User: A loop asparagine sits in the middle of the site on this target, a bacterial SH3 domain protein from Comamonadaceae. How does the antibody Fv meet it?

Target: MRVLKRQGKWVQVQDFENDRGWVYAPLTSRTPYHIVKANVANIRTGPGTKYRVIARASRGDLLRTKAKKTGWVKVEQSNGQMGWMSKKLVWGW

Starting Fv: VH: DVQLQESGPGLVKPSQSLSLTCSVTGYSIFSSYSYSWIRQFPGNKLEWMGYIYSNGKTTFNPSLKSRFSITRDTSKNQFFLKLNSVTTEDTATYYCTRLDKELKVMAFWGQGTSVTVSS VL: DIQLTQTTSSLSASLGDRVTISCRASQDIDEVLNWYQQKPDGTVKLLIYYASDLYSGVPSRFTASGSGRDYSLAISNLEQEDIATYFCQQPIFFPLTFGGGTKLEIK

Backbone model:
Amino acid sequence: MRVLKRQGKWVQVQDFENDRGWVYAPLTSRTPYHIVKANVANIRTGPGTKYRVIARASRGDLLRTKAKKTGWVKVEQSNGQMGWMSKKLVWGW
Amino acid sequence: DVQLQESGPGLVKPSQSLSLTCSVTGYSIFSSYSYSWIRQFPGNKLEWMGYIYSNGKTTFNPSLKSRFSITRDTSKNQFFLKLNSVTTEDTATYYCTRLDKELKVMAFWGQGTSVTVSS
Amino acid sequence: DIQLTQTTSSLSASLGDRVTISCRASQDIDEVLNWYQQKPDGTVKLLIYYASDLYSGVPSRFTASGSGRDYSLAISNLEQEDIATYFCQQPIFFPLTFGGGTKLEIK
Repeated sequence: MRVLKRQGKWVQVQDFENDRGWVYAPLTSRTPYHIVKANVANIRTGPGTKYRVIARASRGDLLRTKAKKTGWVKVEQSNGQMGWMSKKLVWGW
Repeated sequence: DVQLQESGPGLVKPSQSLSLTCSVTGYSIFSSYSYSWIRQFPGNKLEWMGYIYSNGKTTFNPSLKSRFSITRDTSKNQFFLKLNSVTTEDTATYYCTRLDKELKVMAFWGQGTSVTVSS
Repeated sequence: DIQLTQTTSSLSASLGDRVTISCRASQDIDEVLNWYQQKPDGTVKLLIYYASDLYSGVPSRFTASGSGRDYSLAISNLEQEDIATYFCQQPIFFPLTFGGGTKLEIK
């Protein structure tokens, strides 16, 4: 991908087929992130549905990846809140 | 308290377009919220038709995408549905809703308006 | 698409009873499930959001629970005003979907 321009934390990019789109700038860095694909995504105190829900994220939210366990990822919201999400709710690395 | 009221024709002929209005009243700022259209078929089945978000973007049920649109007029505190090329299978009661701002759930519903598609 | 199944389409109970209404999802929905009440006149109200949380103004005799694919709504001390059809609804993935409804009658 080739960077065309920047608007705040969003970067317009062009792929090898000349399609244009906007990508959140931290995704072009080496820091790993996840993007919420679910409409509503629970953030829990631990990696499992038995752990209490402490926050929720919305589709399109960008979360920093902090840790991984089978089926679950530990993420950090933009406000600094950390917790665990099911991998089914997100895309990323 | 927010109030939502659906309005529009109760009878539409097959192959025509259905247009409905949702009028939103109350002290809330209309454009700060997201809204939806839901319909209920004879036999009670509910179908989510789509959202219009506070930023004006929309998302639709894929089953309706090519026929369906949602628009709004923020100066009138109204949003609209348009459903093209209707058939008798579009006969339903149509509800408009407003999402709770923080929880993002369909917390506030209009009274519903009945629409029959018939020759 | 996520299908929600309410196997009981209608039930009948007496004033003061406790009833339980079930909803099963076609896949794990991570406790992201709402419950709605539709009165006979068509009025719809949100009762429960996110599997177990009571919406503002809803009587505490309504409770709900569940996990994975299996969810339930319980109504204690049934009152005449509870005559309604109850729907579960998942907001976790698009398209949003509803259960088929459970009609409650009080004899």

Model: Numbering each chain sequentially, that is target N39. It hydrogen-bonds with light-chain P91 and I92 through backbone atoms and lies against light-chain F94. Nearby, light-chain side chains cover target V40 and L89 and pair with target R44. All structures and effects here are computed: a prediction of the interface, rather than an experiment, decides each outcome. Each design is compared with the template, the best so far.

User: What happens with light-chain D30N and Y50N?

Model: D30 has a salt bridge to target R44 and a backbone hydrogen bond with target N42, while Y50 rests on target V40 and R56. The design ranks far worse, and no reliable pose emerges. Losing the charge, the ring or both could be responsible.

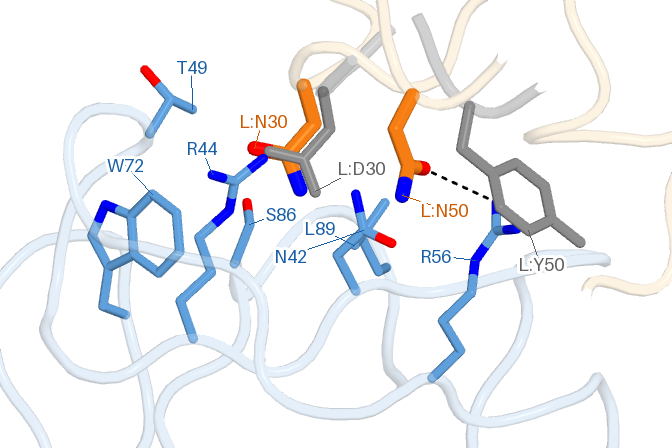
Light-chain D30N and Y50N, with old side chains gray, new ones orange, and target residues including N42, R44 and R56 blue. Here and below, any dashes link polar atoms that lie close in one sampled model; a bond that most other predictions lack is treated as absent in the text.

User: And heavy-chain M106P with light-chain F94L?

Model: M106 has no consistent contact, and F94 lies against target N39 and R59. Predicted binding is essentially unchanged, so the template stays. Proline also finds no partner, while leucine keeps only N39, suggesting the ring is dispensable.

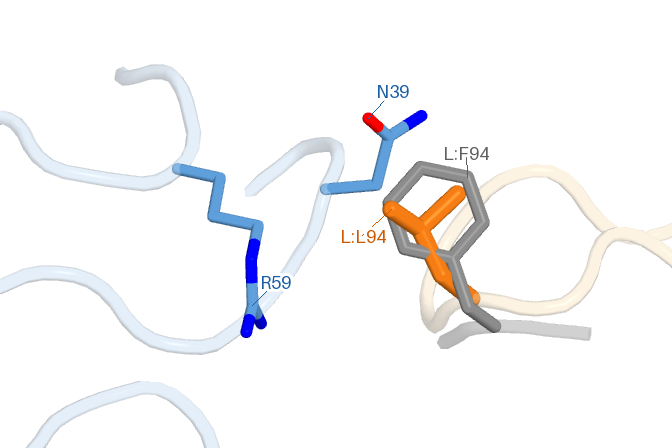
Light-chain F94L beside target N39 and R59.

User: What about light-chain E31A and V32T?

Model: E31 forms a salt bridge with target R44, and V32 covers target V40. The modelled interaction gets weaker. Alanine only grazes target N42 and R44, while threonine hydrogen-bonds to N42. That bond probably cannot repay the lost charge pair and nonpolar packing.

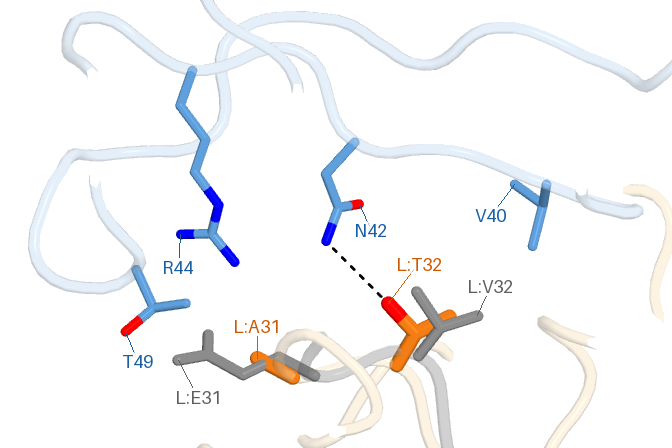
Light-chain E31A and V32T with target V40, N42 and R44.

User: How do heavy-chain Y51I and light-chain F93D fare?

Model: Y51 brushes target N39, and F93 lies across target K37, A38 and L89. This design underperforms in silico and has no dependable pose. A carboxylate plausibly suits that largely nonpolar patch poorly, though either substitution could contribute.

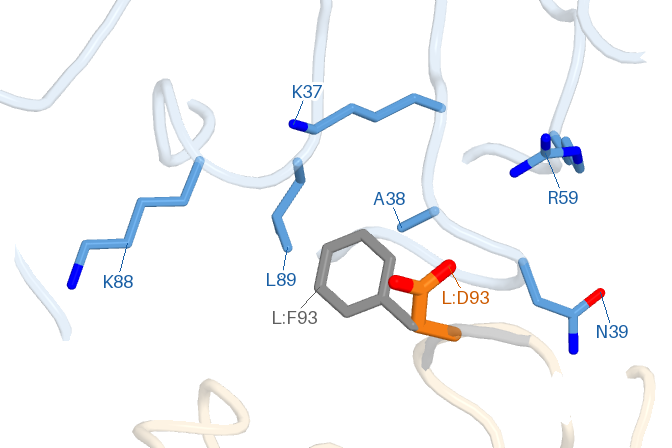
Light-chain F93D near target K37, A38 and L89.

User: Suppose heavy-chain Y51I comes with light-chain L96F instead?

Model: Both original residues only skim target N39. The ranking holds about level. Phenylalanine settles against N39, and isoleucine makes no lasting contact. Since Y51I is tolerated here, F93D looks the likelier cause of the previous loss.

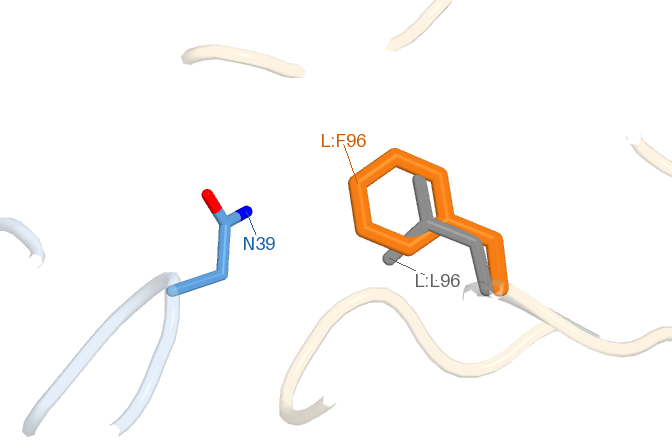
Light-chain L96F beside target N39.

User: What do light-chain V32R and P91H do?

Model: V32 sits on target V40, and P91 has a backbone hydrogen bond with target N39. Predicted binding is much weaker. The Fv cannot be placed with confidence, perhaps because bulky polar side chains crowd the centre of the site.

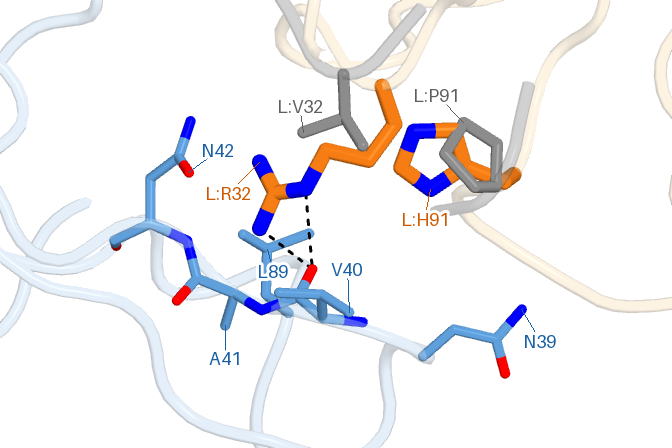
Light-chain V32R and P91H with target N39, V40 and N42.

User: And heavy-chain L99N with light-chain D30E?

Model: L99 has no stable contact, while D30 engages target N42 and R44. The design ranks better and becomes the template, carrying both substitutions. Glutamate keeps those interactions and also reaches target T49, plausibly through its extra methylene. N99 finds no partner but may act indirectly, since heavy-chain K104 in the same loop now meets target N39 and V40.

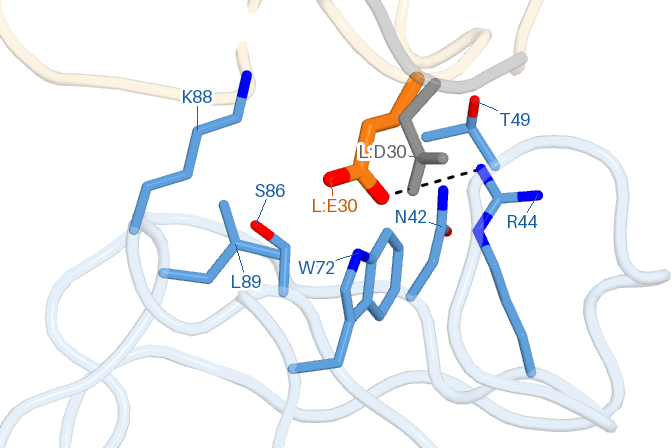
Light-chain D30E with target N42, R44 and T49.

User: What about heavy-chain K57R and light-chain P91I?

Model: K57 lacks a regular partner, and P91 has its backbone bond with target N39. The modelled interaction gets stronger, and both substitutions enter the template. Arginine forms a salt bridge with target D15. Isoleucine retains the backbone bond and adds packing against target V40, which light-chain Y50 also regains. The new charge pair and fuller burial of the valine may both help.

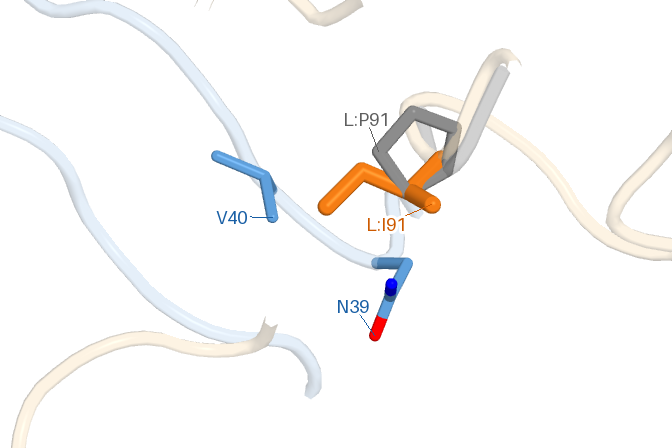
Light-chain P91I beside target N39 and V40.

User: How about heavy-chain T59Y with light-chain E31D?

Model: T59 grazes target E17, and E31 pairs with target R44. Predicted binding hardly moves. Tyrosine lies against target R59 and hydrogen-bonds to it, but the shorter aspartate loses the salt bridge. Gain and loss may cancel.

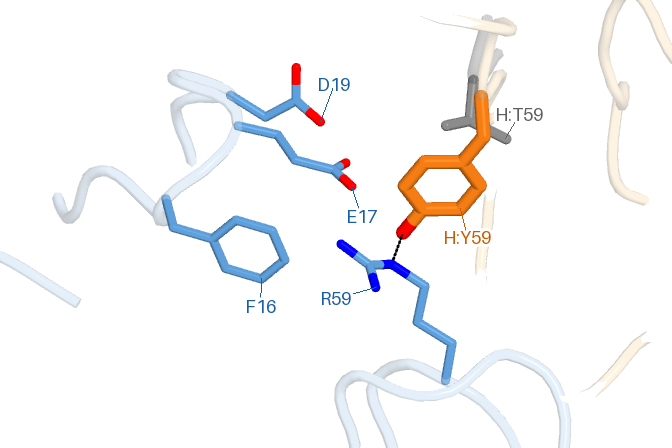
Heavy-chain T59Y near target E17 and R59.

User: And light-chain Y50N with F93L?

Model: Y50 covers target V40 and R56, while F93 meets target A38, K88 and L89. The design ranks about the same. Asparagine hydrogen-bonds to R56, and leucine keeps A38 and L89, apparently adequate replacements. This hints that light-chain D30N drove the earlier loss with Y50N, although the template has since changed.

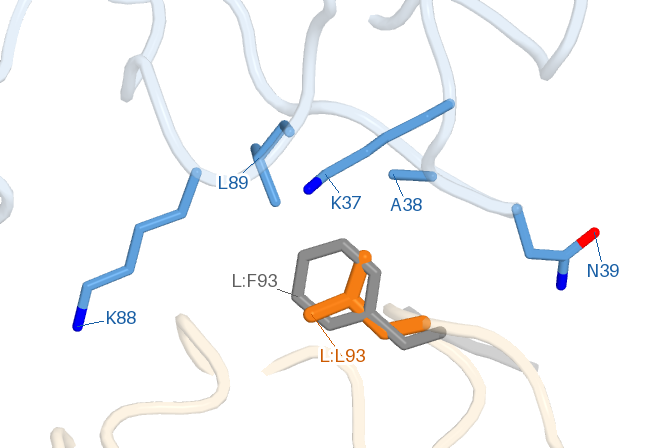
Light-chain F93L with target A38, K88 and L89.

User: What follows from light-chain Y50Q and I92V?

Model: Y50 rests on target V40 and R56. I92 bonds backbone to backbone with target N39 and touches target L89. The Fv is predicted to bind more weakly. Glutamine keeps R56 and trades V40 for a hydrogen bond to target N42, while valine keeps the backbone bond but loses L89. Thinner nonpolar packing may be the cost, along with light-chain E30 losing its salt bridge.

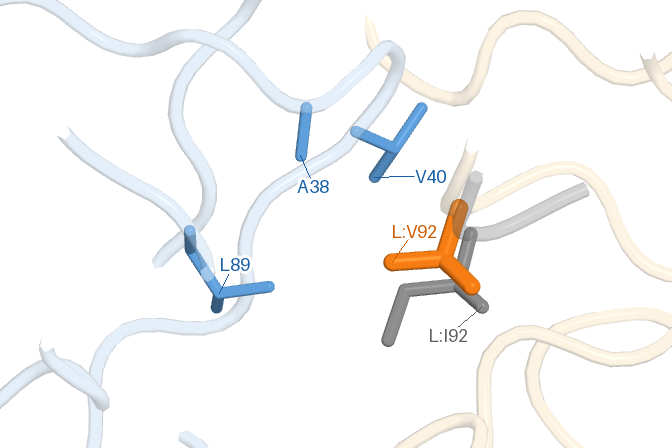
Light-chain I92V near target A38, V40 and L89.

User: What about light-chain I92L and L96F?

Model: I92 holds target N39 and L89, and L96 skims N39. There is no clear change in silico. Leucine preserves both contacts and phenylalanine presses against N39, but light-chain V32 and I91 come off target V40. Packing seems to be redistributed without net gain.

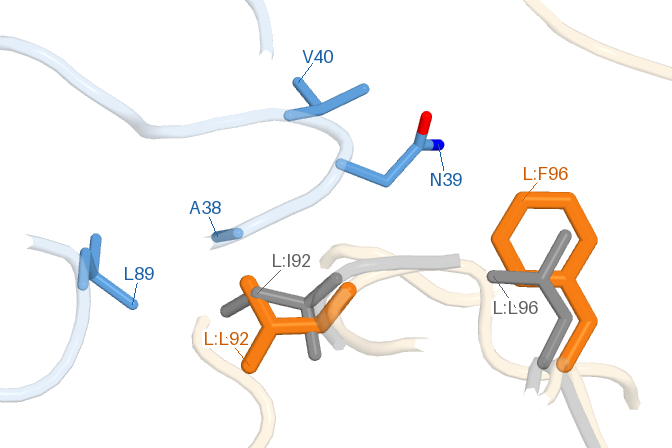
Light-chain I92L and L96F with target N39, V40 and L89.

User: And light-chain E31D with Y50A?

Model: E31 pairs with target R44, and Y50 spans target V40 and R56. Predicted binding is weaker. Aspartate keeps the salt bridge this time, but light-chain E30 loses its own, and alanine scarcely reaches R56. Unlike asparagine, alanine offers no hydrogen bond in place of the ring, which may add to the loss.

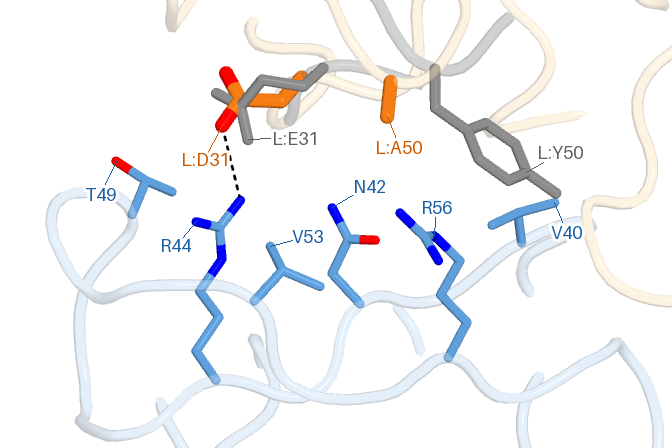
Light-chain E31D and Y50A with target V40, R44 and R56.

User: What comes of light-chain I91H and I92R?

Model: Both isoleucines have backbone hydrogen bonds with target N39, and I91 covers target V40 while I92 covers target L89. The modelled interaction gets much weaker, with no trustworthy pose to inspect. Large polar side chains probably fit badly against those nonpolar residues. Histidine at light-chain position 91 now appears in two large losses, though never as the only substitution.

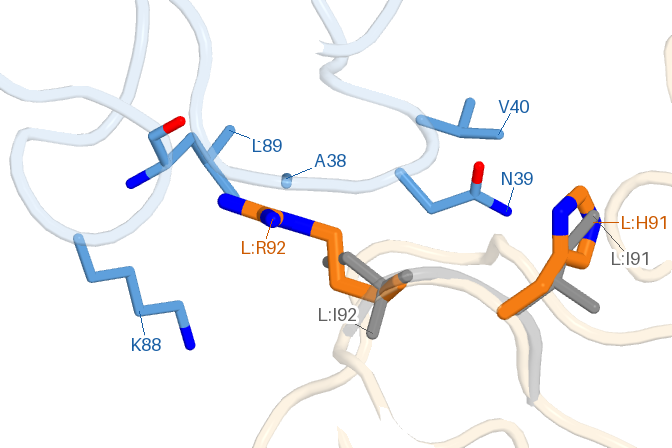
Light-chain I91H and I92R, laid onto the template's pose, with target N39, V40 and L89.

User: How do light-chain Y50L and I91P compare?

Model: Both existing residues touch target V40, with Y50 also on target R56 and I91 bonded to target N39. The design ranks worse. Leucine keeps R56 and proline keeps the backbone bond, but neither covers V40. That probably outweighs the new hydrogen bonds from heavy-chain Y51 to N39 and from light-chain E30 to target N42.

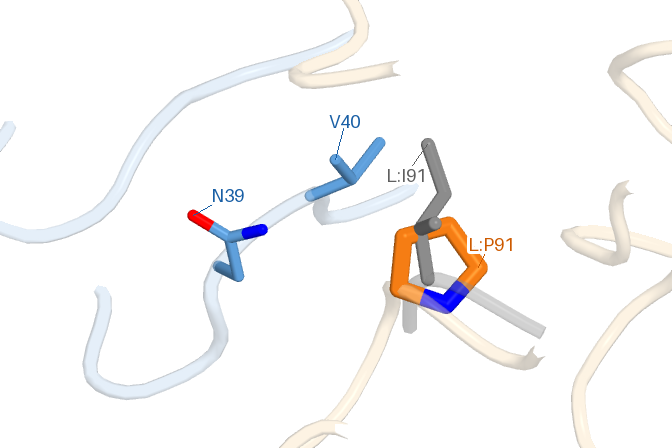
Light-chain I91P beside target N39 and V40.

User: And light-chain I91L with L96V?

Model: I91 engages target N39 and V40, while L96 only brushes N39. This design underperforms in silico. Leucine and valine make the same contacts as the residues they replace, and heavy-chain K104 comes off V40. Side-chain shape may matter here, but the contacts do little to explain the loss.

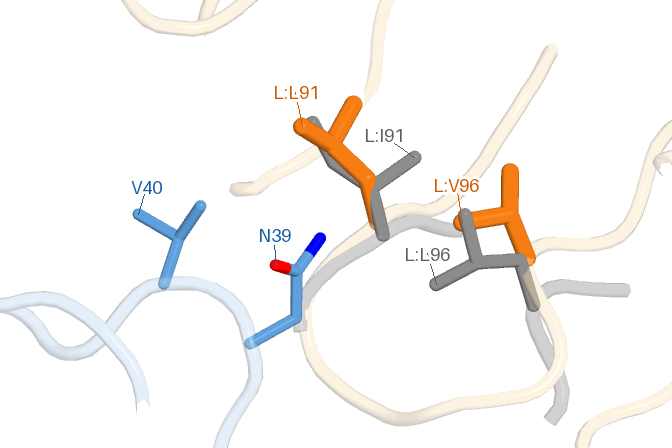
Light-chain I91L and L96V with target N39 and V40.

User: What about heavy-chain T59Y with light-chain F94L?

Model: T59 skims target E17, and F94 lies against target N39 and R59. The Fv is predicted to bind more tightly, and both substitutions join the template. Leucine keeps both of the ring's contacts, while tyrosine has no consistent partner this time, so the contacts leave the gain unexplained. Each substitution has appeared in a neutral pair, which suggests their effects depend on the surrounding residues.

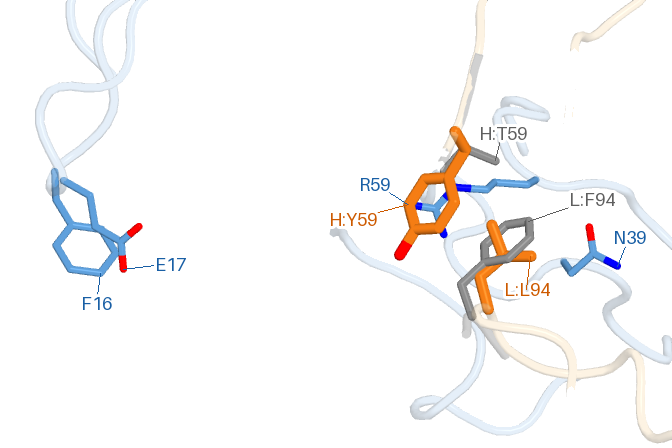
Heavy-chain T59Y and light-chain F94L with target E17, N39 and R59.

User: What happens with light-chain I91P and L94F?

Model: I91 bonds to target N39 and covers target V40, while L94 meets target N39 and R59. The design ranks far worse. Proline keeps the backbone bond and phenylalanine keeps both contacts, but V40 loses its cover from light-chain positions 91 and 50, and light-chain L96 comes off N39. Exposing V40 is a plausible cause, as in the other design with I91P, though the larger ring may contribute.

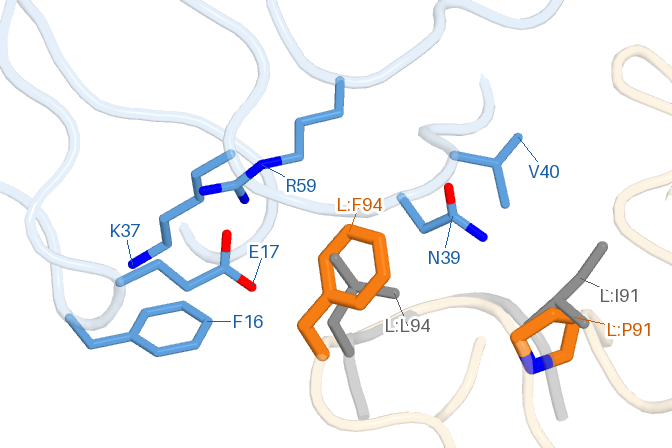
Light-chain I91P and L94F with target N39, V40 and R59.

User: Which design is best overall?

Model: It is the template carrying heavy-chain K57R, T59Y and L99N with light-chain D30E, P91I and F94L. It ranks far better than the starting Fv, and its interface is predicted with confidence. Its consistent contacts all come from the light chain, so the earlier salt bridge from heavy-chain R57 is not among them.

Final Fv: VH: DVQLQESGPGLVKPSQSLSLTCSVTGYSIFSSYSYSWIRQFPGNKLEWMGYIYSNGRTYFNPSLKSRFSITRDTSKNQFFLKLNSVTTEDTATYYCTRNDKELKVMAFWGQGTSVTVSS VL: DIQLTQTTSSLSASLGDRVTISCRASQDIEEVLNWYQQKPDGTVKLLIYYASDLYSGVPSRFTASGSGRDYSLAISNLEQEDIATYFCQQIIFLPLTFGGGTKLEIK

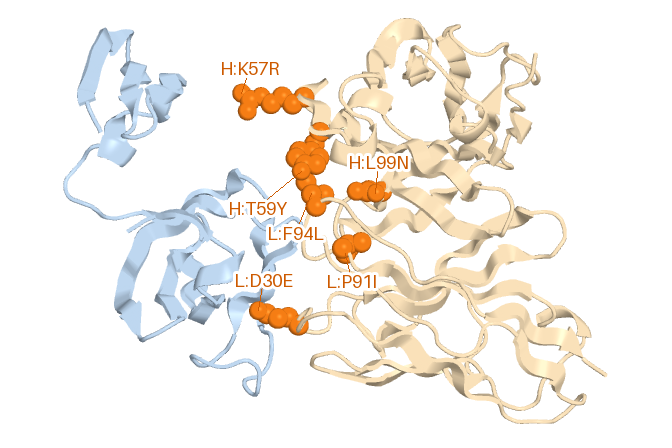
The whole final complex, with the target pale blue, the Fv pale orange, and side chains that differ from the start as orange spheres.

User: What does this target want from a binder?

Model: The predictions favor backbone hydrogen bonds from light-chain positions 91 and 92 to target N39, surrounded by nonpolar side chains. Light-chain I91, V32 and Y50 cover target V40, with the tyrosine also reaching target R56. Isoleucine or leucine at light-chain 92 reaches target L89, phenylalanine or leucine at 93 covers target A38 and L89, and leucine at 94 fits against target N39 and R59. Beside this patch, glutamates at light-chain 30 and 31 are the favored partners for target R44.

The predictions disfavor designs that remove those acids, put bulky polar residues at light-chain 32, 91 or 92, or place aspartate at 93. Designs that shrink light-chain 50 to alanine or 92 to valine, or return 91 to proline, also rank worse. Because every substitution comes in a pair, these preferences for single positions remain inferences.